# Mutating a nanobody against a DeoR family regulator

The target was a DeoR family transcriptional regulator from Prevotella.

Target sequence, possibly a single domain of the protein: MGNFNERQAQIIKLFADEPTAMVTIKDLEVKFGVSPTTAKSDIIGLLGENIVSEISLNKVKRAYIKGDGLDELLSKA

Starting nanobody, numbered sequentially along the chain: QVQLVESGGGLVQAGGSLRLSCAASGFTSSLDLVAWFRRAPGKEREFVAYIRWLGGDTEYTDSVKGRFTISRDHAKNTVSLQMNSLRPEDTAVYYCAKQDWSEYRIKRYWGQGTRVTVSA

Here is the predicted structure of the unmutated complex.
């Protein structure tokens, strides 16, 4: 099992509960009351485990969706 | 109560315009948004645009910037997509999707889709 902080655990649960969700860094800033840097750091950790995947909304803006590794992670619980 | 009712699709010649509407309700959070996605024949669904219901901030995929405008009307509980300078590659079924944030959940709701065909 990966070593996830409380915010990352909540993000995992959000995608587990709604597999079609699309989340931005700004969403995480507002939801958790954290800086953009903190929100990005949380997401980078989840990207590294393929728990989330990055998509381009356009050349500037990214969003995050469920990654293939999420199902693997949930099967070990 | 959340209801997504799409309208405004049809057949139009290249260079023409269409306006799609999505009737939606139940917005309560600053994170709530409505997005348009589209699916062309034989392709995966792709992001077109979104607008946050309360804040009004928008994003567009690059291929529609300058041609499509998403807007919201709080009084009518609608989100609209004004599509100008249409091209054959815009041909797709267009879906309205609402994404709500509650204290512990994200919920996404999808409309049934409205077909847009752009002829050469």
């Amino acid at each position: 099992m990966g070593n996830f902080n409380e915010r990352q655990a909540q993000i995992i649960k959000l995608f587990a509960d709604e597999p079609t969700a699309m989340v931005t860094i700004k969403d995480l800033e507002v939801k958790f009351g954290v800086s953009p840097t903190t929100a990005k750091s949380d997401i980078i950790g989840l990207l590294g485990e393929n728990i989330v995947s990055e998509i381009s909304l356009n050349k500037v803006k990214r969003a995050y969706i469920k990654g293939d590794g999420l199902d693997e992670l949930l099967s070990k619980a | 109560q959340v209801q997504l009712v799409e309208s405004g699709g049809g057949l139009v010649q290249a260079g023409g315009s269409l306006r799609l509407s999505c009737a939606a309700s139940g917005f309560t959070s600053s994170l709530d948004l409505v997005a348009w996605f589209r699916r062309a024949p034989g392709k995966e669904r792709e992001f077109v645009a979104y607008i946050r219901w309360l804040g009004g901030d928008t994003e567009y995929t690059d291929s529609v910037k300058g041609r499509f405008t998403i807007s919201r009307d709080h009084a009518k509980n609608t989100v609209s997509l004004q599509m100008n300078s249409l091209r054959p590659e815009d041909t797709a079924v267009y879906y309205c999707a609402k994404q709500d944030w509650s204290e512990y959940r994200i919920k996404r709701y999808w409309g049934q889709g409205t077909r847009v065909t752009v002829s050469a």

Binding was never measured, so every structure and outcome here is a computed prediction.

## Round 1: R105P + R108P

R105P + R108P was predicted to strongly disfavor complex formation. In the binder's CDR3, R105 had only grazed target L14 and D17, while R108 had packed against target E18 and T20 and hydrogen-bonded to both. The mutant could not be placed reliably on the target. Proline lacks a backbone NH and restricts loop shape, so it may have broken the backbone bond from position 108 to target E18, though either proline could have been responsible.

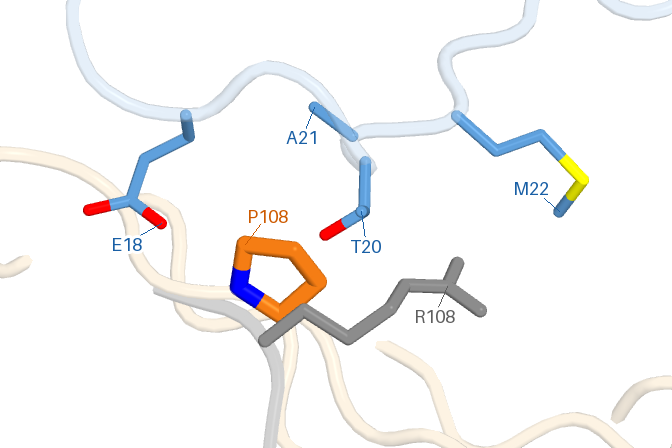
R108P beside target E18, T20, A21 and M22, with the old side chain gray, the new one orange and target residues blue. Throughout, dashed lines are the polar contacts of just the one model drawn; the text goes by what most predictions agree on, which may be fewer bonds.

## Round 2: S30G + R52F

With S30G + R52F, modelled binding appeared greatly diminished. S30 in CDR1 had just brushed target V30, but R52 in CDR2 had made a hydrogen bond to target T24 and a salt bridge with target D27. No dependable complex emerged. Phenylalanine can form neither bond, a plausible cause, although glycine may also have loosened CDR1.

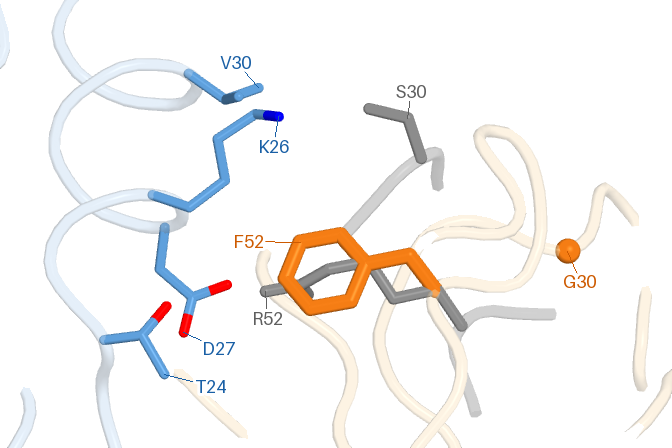
R52F and S30G with target T24, K26, D27 and V30.

## Round 3: Q99S + R105K

This round examined Q99S + R105K, both in CDR3, and predicted binding fell sharply. Binder Q99 had hydrogen-bonded to the backbone of target M22, whereas R105 had made only glancing contact. The mutant's position on the target was uncertain. Lysine preserves the charge at 105, so suspicion fell more on serine, which may be too short to reach the target backbone.

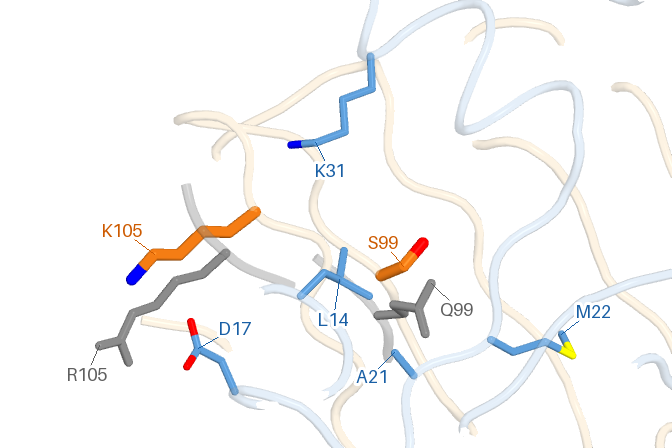
Q99S and R105K with target L14, D17, A21, M22 and K31.

## Round 4: W101Q

After W101Q, the binder was expected to lose affinity relative to the starting design. This CDR3 tryptophan had rested against target L14, V23, D27 and K31. Glutamine offered only a hydrogen bond to D27, and binder I106 also lost its packing on target E18. A polar bond apparently could not replace the broad surface of the ring.

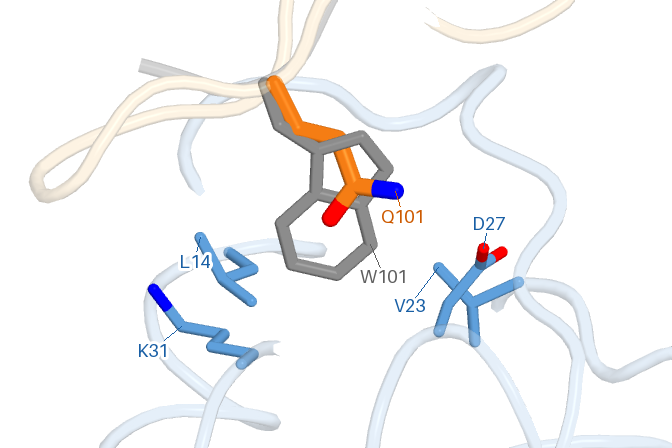
W101Q with target L14, V23, D27 and K31.

## Round 5: L33R + K107R

L33R + K107R was predicted to favor complex formation, and the pair was carried forward. In CDR1, L33 had made no lasting contact, but R33 hydrogen-bonded to the backbone of target M22 and formed a salt bridge with target D27. Position 107 in CDR3 skimmed target E18 both before and after, and binder F47 stopped packing on target M22. The new bonds were the most visible gain, but neither mutation was tested alone.

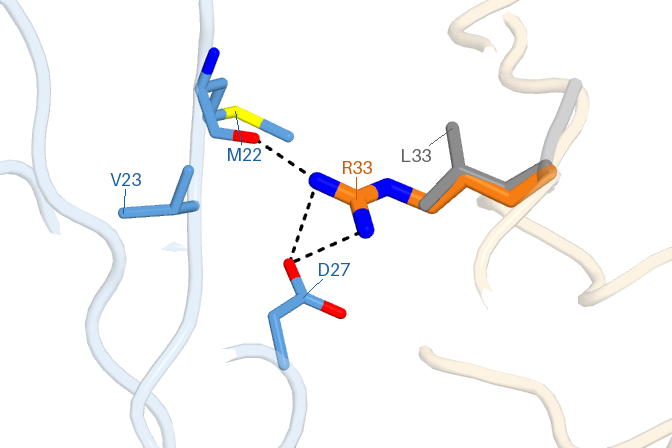
L33R with target M22, V23 and D27.

## Round 6: S30Y

In the presence of S30Y, computed binding appeared unaffected, and the round 5 design stayed in place. Where serine had scarcely reached target V30, this CDR1 tyrosine lay against both K26 and V30. Binder R52 also picked up a hydrogen bond to target T24. The added contacts brought no evident benefit.

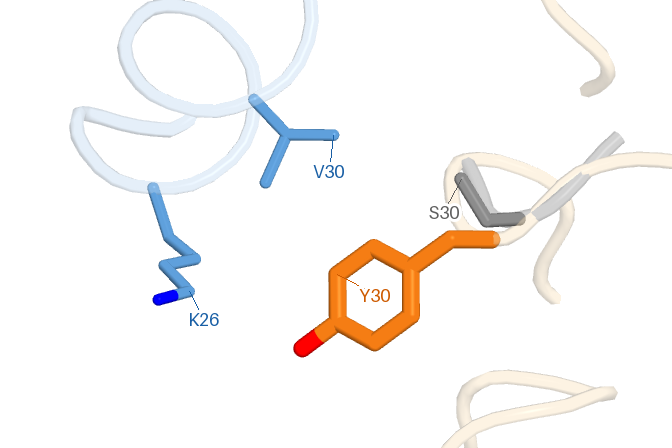
S30Y with target K26 and V30.

## Round 7: L31I + L54R

Next came L31I + L54R, which left predicted binding about the same and was not kept. L31 in CDR1 had packed against target D27, V30 and K31, whereas isoleucine held no steady contact. Position 54 in CDR2 stayed off the target.

Elsewhere, hydrogen bonds shifted. Binder R52 gained one to target T24, binder R33 lost its bond to target M22, and binder W101 replaced S102 and E103 in bonding to target K31. Binder D32 also came close to the like-charged target D27. The gains and losses may have offset each other.

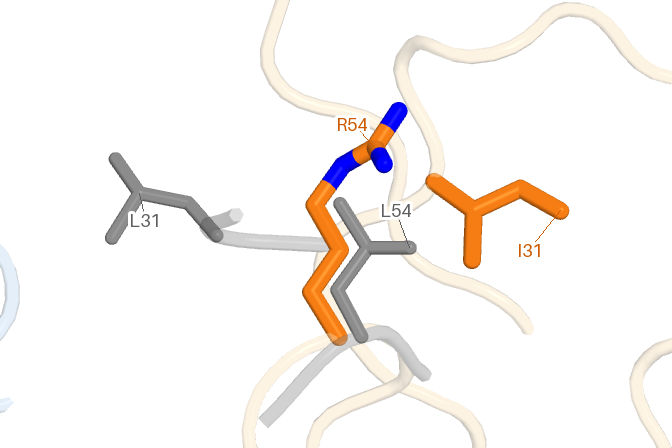
L31I and L54R, with the old binder laid onto the new pose and no target residue near enough to draw.

## Round 8: R33E + I106V

After R33E + I106V, expected affinity was on a par with the best design so far, which was retained. E33 gave up the bonds to target M22 and D27. In CDR3, the smaller V106 still met target L14 and E18 but no longer A21. Binder F47 regained its packing on target M22, and binder R108 bonded to the backbone of target T20. These gains may have compensated, but the tolerated charge reversal suggested that the salt bridge from 33 was dispensable.

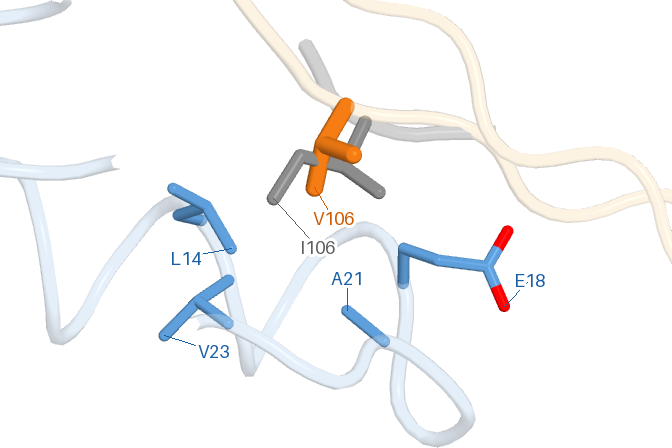
I106V with target L14, E18, A21 and V23.

## Round 9: R33E + R108Y

R33E + R108Y was computed to weigh heavily against complex formation. Binder R33 had bonded to target M22 and D27, and R108 had held target E18 through packing and a backbone hydrogen bond. The mutant found no convincing placement. Because R33E had been tolerated alongside I106V, the bulky ring at 108 was the likelier cause.

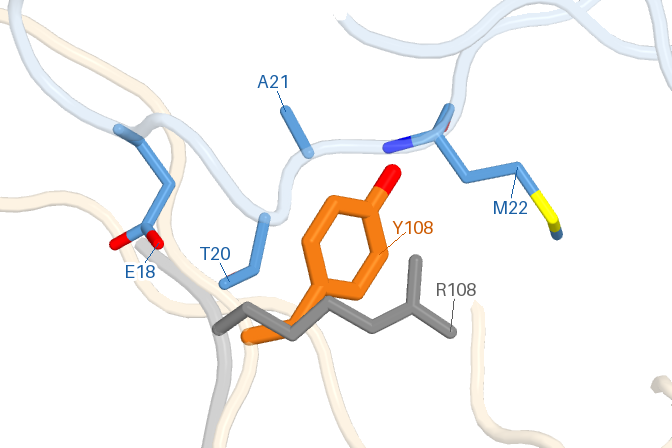
R108Y, laid onto the earlier design's pose, with target E18, T20, A21 and M22.

## Round 10: R52Y

With R52Y, predicted binding appeared enhanced, and this became the best design so far. The arginine's salt bridge with target D27 gave way to tyrosine hydrogen bonds with both T24 and D27. Binder Y104 settled against target Q10, while binder S102 lost a backbone bond to target K31. The phenylalanine of round 2 lacked tyrosine's hydroxyl, hinting that this site needs a polar tip, although S30G clouded that comparison.

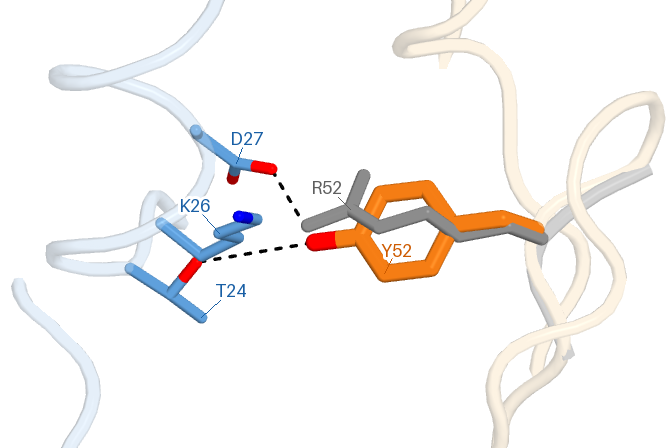
R52Y with target T24, K26 and D27.

## Round 11: E59Q + I106F

This round tested E59Q + I106F. Modelled binding was essentially unchanged, and the pair was dropped. In CDR2, Q59 kept glutamate's hydrogen bond to target N58 and its packing on target K61. F106 covered target L14, E18 and A21 as isoleucine had. Several other contacts shifted, but neither the charge at 59 nor the exact size of the hydrophobic residue at 106 seemed critical.

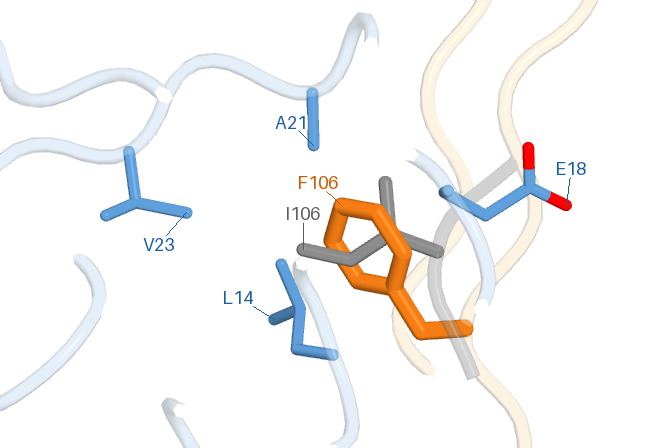
I106F with target L14, E18, A21 and V23.

## Round 12: E59H + R108Y

After E59H + R108Y, the binder showed a large predicted loss of affinity against the round 10 design. H59 still leaned on target K61 but lost the hydrogen bond to N58. Y108 packed against target E18 and A21 without the backbone bond to E18, and binder Q99 lost its bond to target M22. Both pairs containing R108Y had fared badly, so the ring may have displaced CDR3, though H59 could have contributed here.

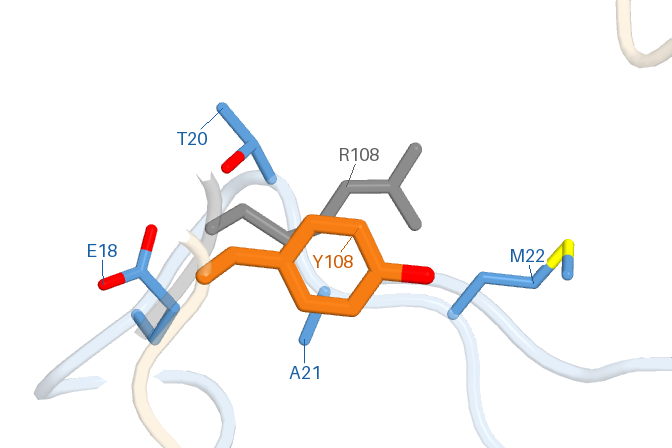
R108Y with target E18, T20, A21 and M22.

## Round 13: Q99L + R105F

Q99L + R105F was predicted to make complex formation far less favorable. Leucine's side chain cannot hydrogen-bond, and L99 merely grazed target M22. F105, like the arginine before it, hardly met target L14. Binder R108 lost its backbone bond to target E18, and binder Y104 left target Q10. As in round 3, losing the glutamine's bond was a plausible cause, but position 105 had changed both times.

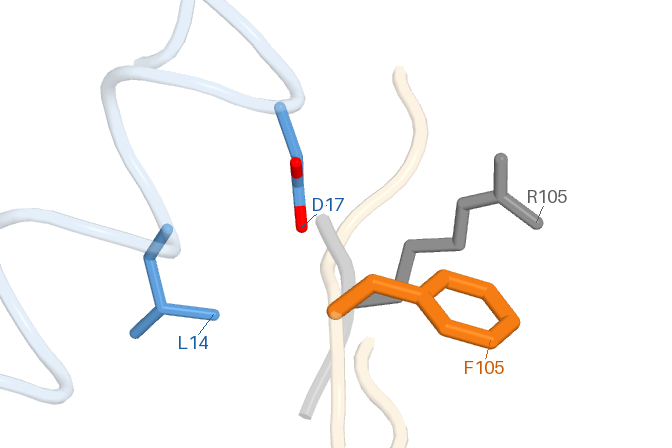
R105F with target L14 and D17.

## Round 14: Y52R + R107E

In the presence of Y52R + R107E, computed binding appeared much weaker. Binder position 52 traded its hydrogen bonds for the former salt bridge with target D27, and binder Y50 lost its packing on target L57. Undoing round 10 probably explained part of the drop. E107 touched target E18 only lightly, but repulsion between the two acids may have added to it.

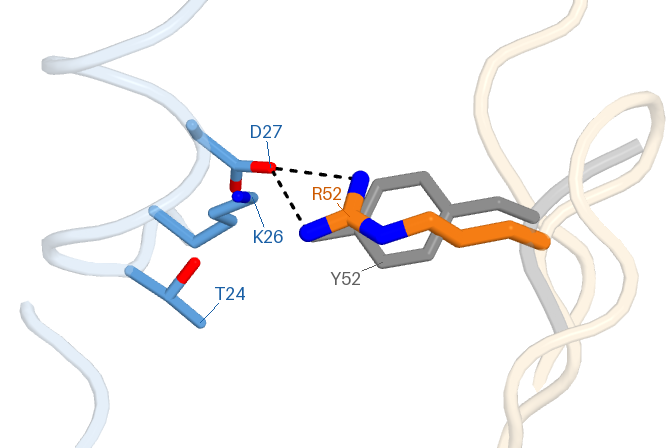
Y52R with target T24, K26 and D27.

## Round 15: R33K

R33K was examined next. Predicted binding was about level, so arginine stayed. Lysine preserved the salt bridge with target D27 but not the hydrogen bond to the backbone of target M22. Binder S102 regained its bond to target K31, and binder Y104 came off target Q10. As in round 8, position 33 seemed forgiving.

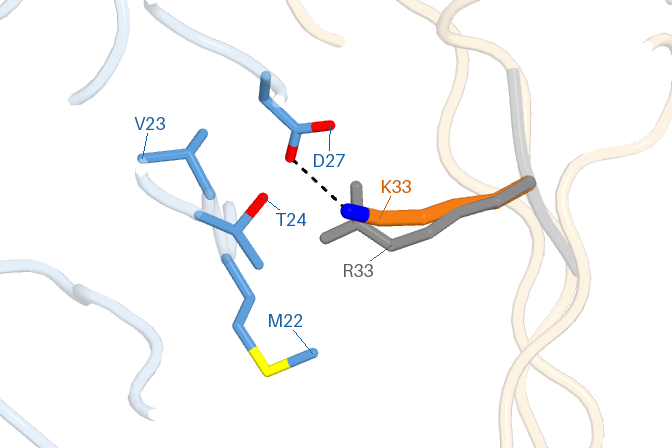
R33K with target M22, V23, T24 and D27.

## Round 16: G55D + R108V

After G55D + R108V, the binder was expected to gain affinity over the best design so far, and both mutations were kept. G55 in CDR2 had made no stable contact, whereas D55 formed a salt bridge with target K26. V108 preserved the packing and backbone bond to target E18, showing that these did not require arginine. Binder Y50 and Y52 gained packing on target T24 and K26, respectively, and framework W110 hydrogen-bonded to target T20, while binder W101 lost target V23. The new charge pair, the smaller residue at 108, or both may have helped.

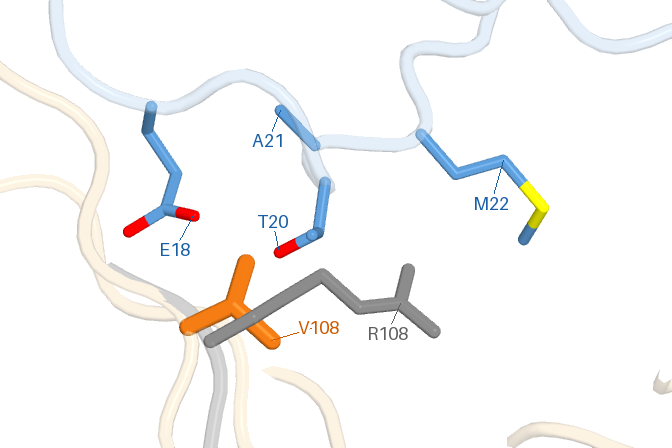
R108V with target E18, T20, A21 and M22.

## The resulting design: L33R + R52Y + G55D + K107R + R108V

The round 16 design was the best overall, with a confidently modelled interface and far better predicted binding than the start.

Final sequence: QVQLVESGGGLVQAGGSLRLSCAASGFTSSLDRVAWFRRAPGKEREFVAYIYWLDGDTEYTDSVKGRFTISRDHAKNTVSLQMNSLRPEDTAVYYCAKQDWSEYRIRVYWGQGTRVTVSA

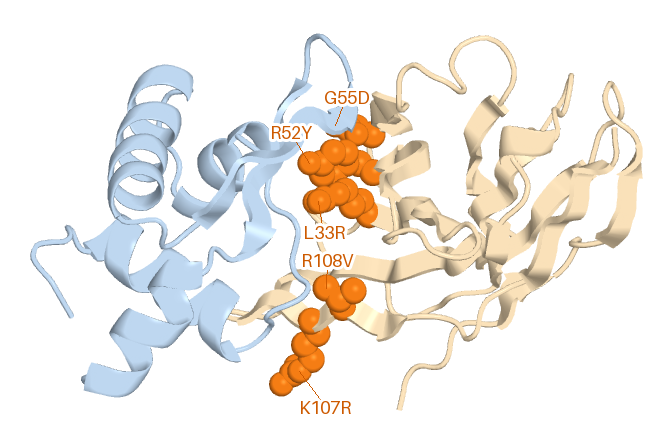
The whole final complex, with the target pale blue, the binder pale orange and side chains that differ from the start as orange spheres.

## What this target wants from a binder

In CDR3, the predictions favored tryptophan at 101 against target L14, D27 and K31, and accepted hydrophobic residues of several sizes at 106. Paired mutations also pointed to glutamine at 99, bonding to the backbone of target M22, and to a residue at 108, such as valine, that preserves the backbone bond to target E18.

In CDR2, they favored tyrosine at 52 for target T24 and D27, glutamate or glutamine at 59 for target N58, and possibly aspartate at 55 for target K26. Arginine at 33 in CDR1 arrived with an improvement but seemed replaceable. Framework F37 and F47 covered target M22, and binder residues 60 to 62 bonded to target L57, N58 and K59, though none of these was varied.

The predictions argued against trading the binder's W101 ring for a smaller polar side chain. With the caution due to paired mutations, they also discouraged prolines at 105 and 108, tyrosine at 108, phenylalanine at 52, serine or leucine at 99, and an acid at 107 beside target E18.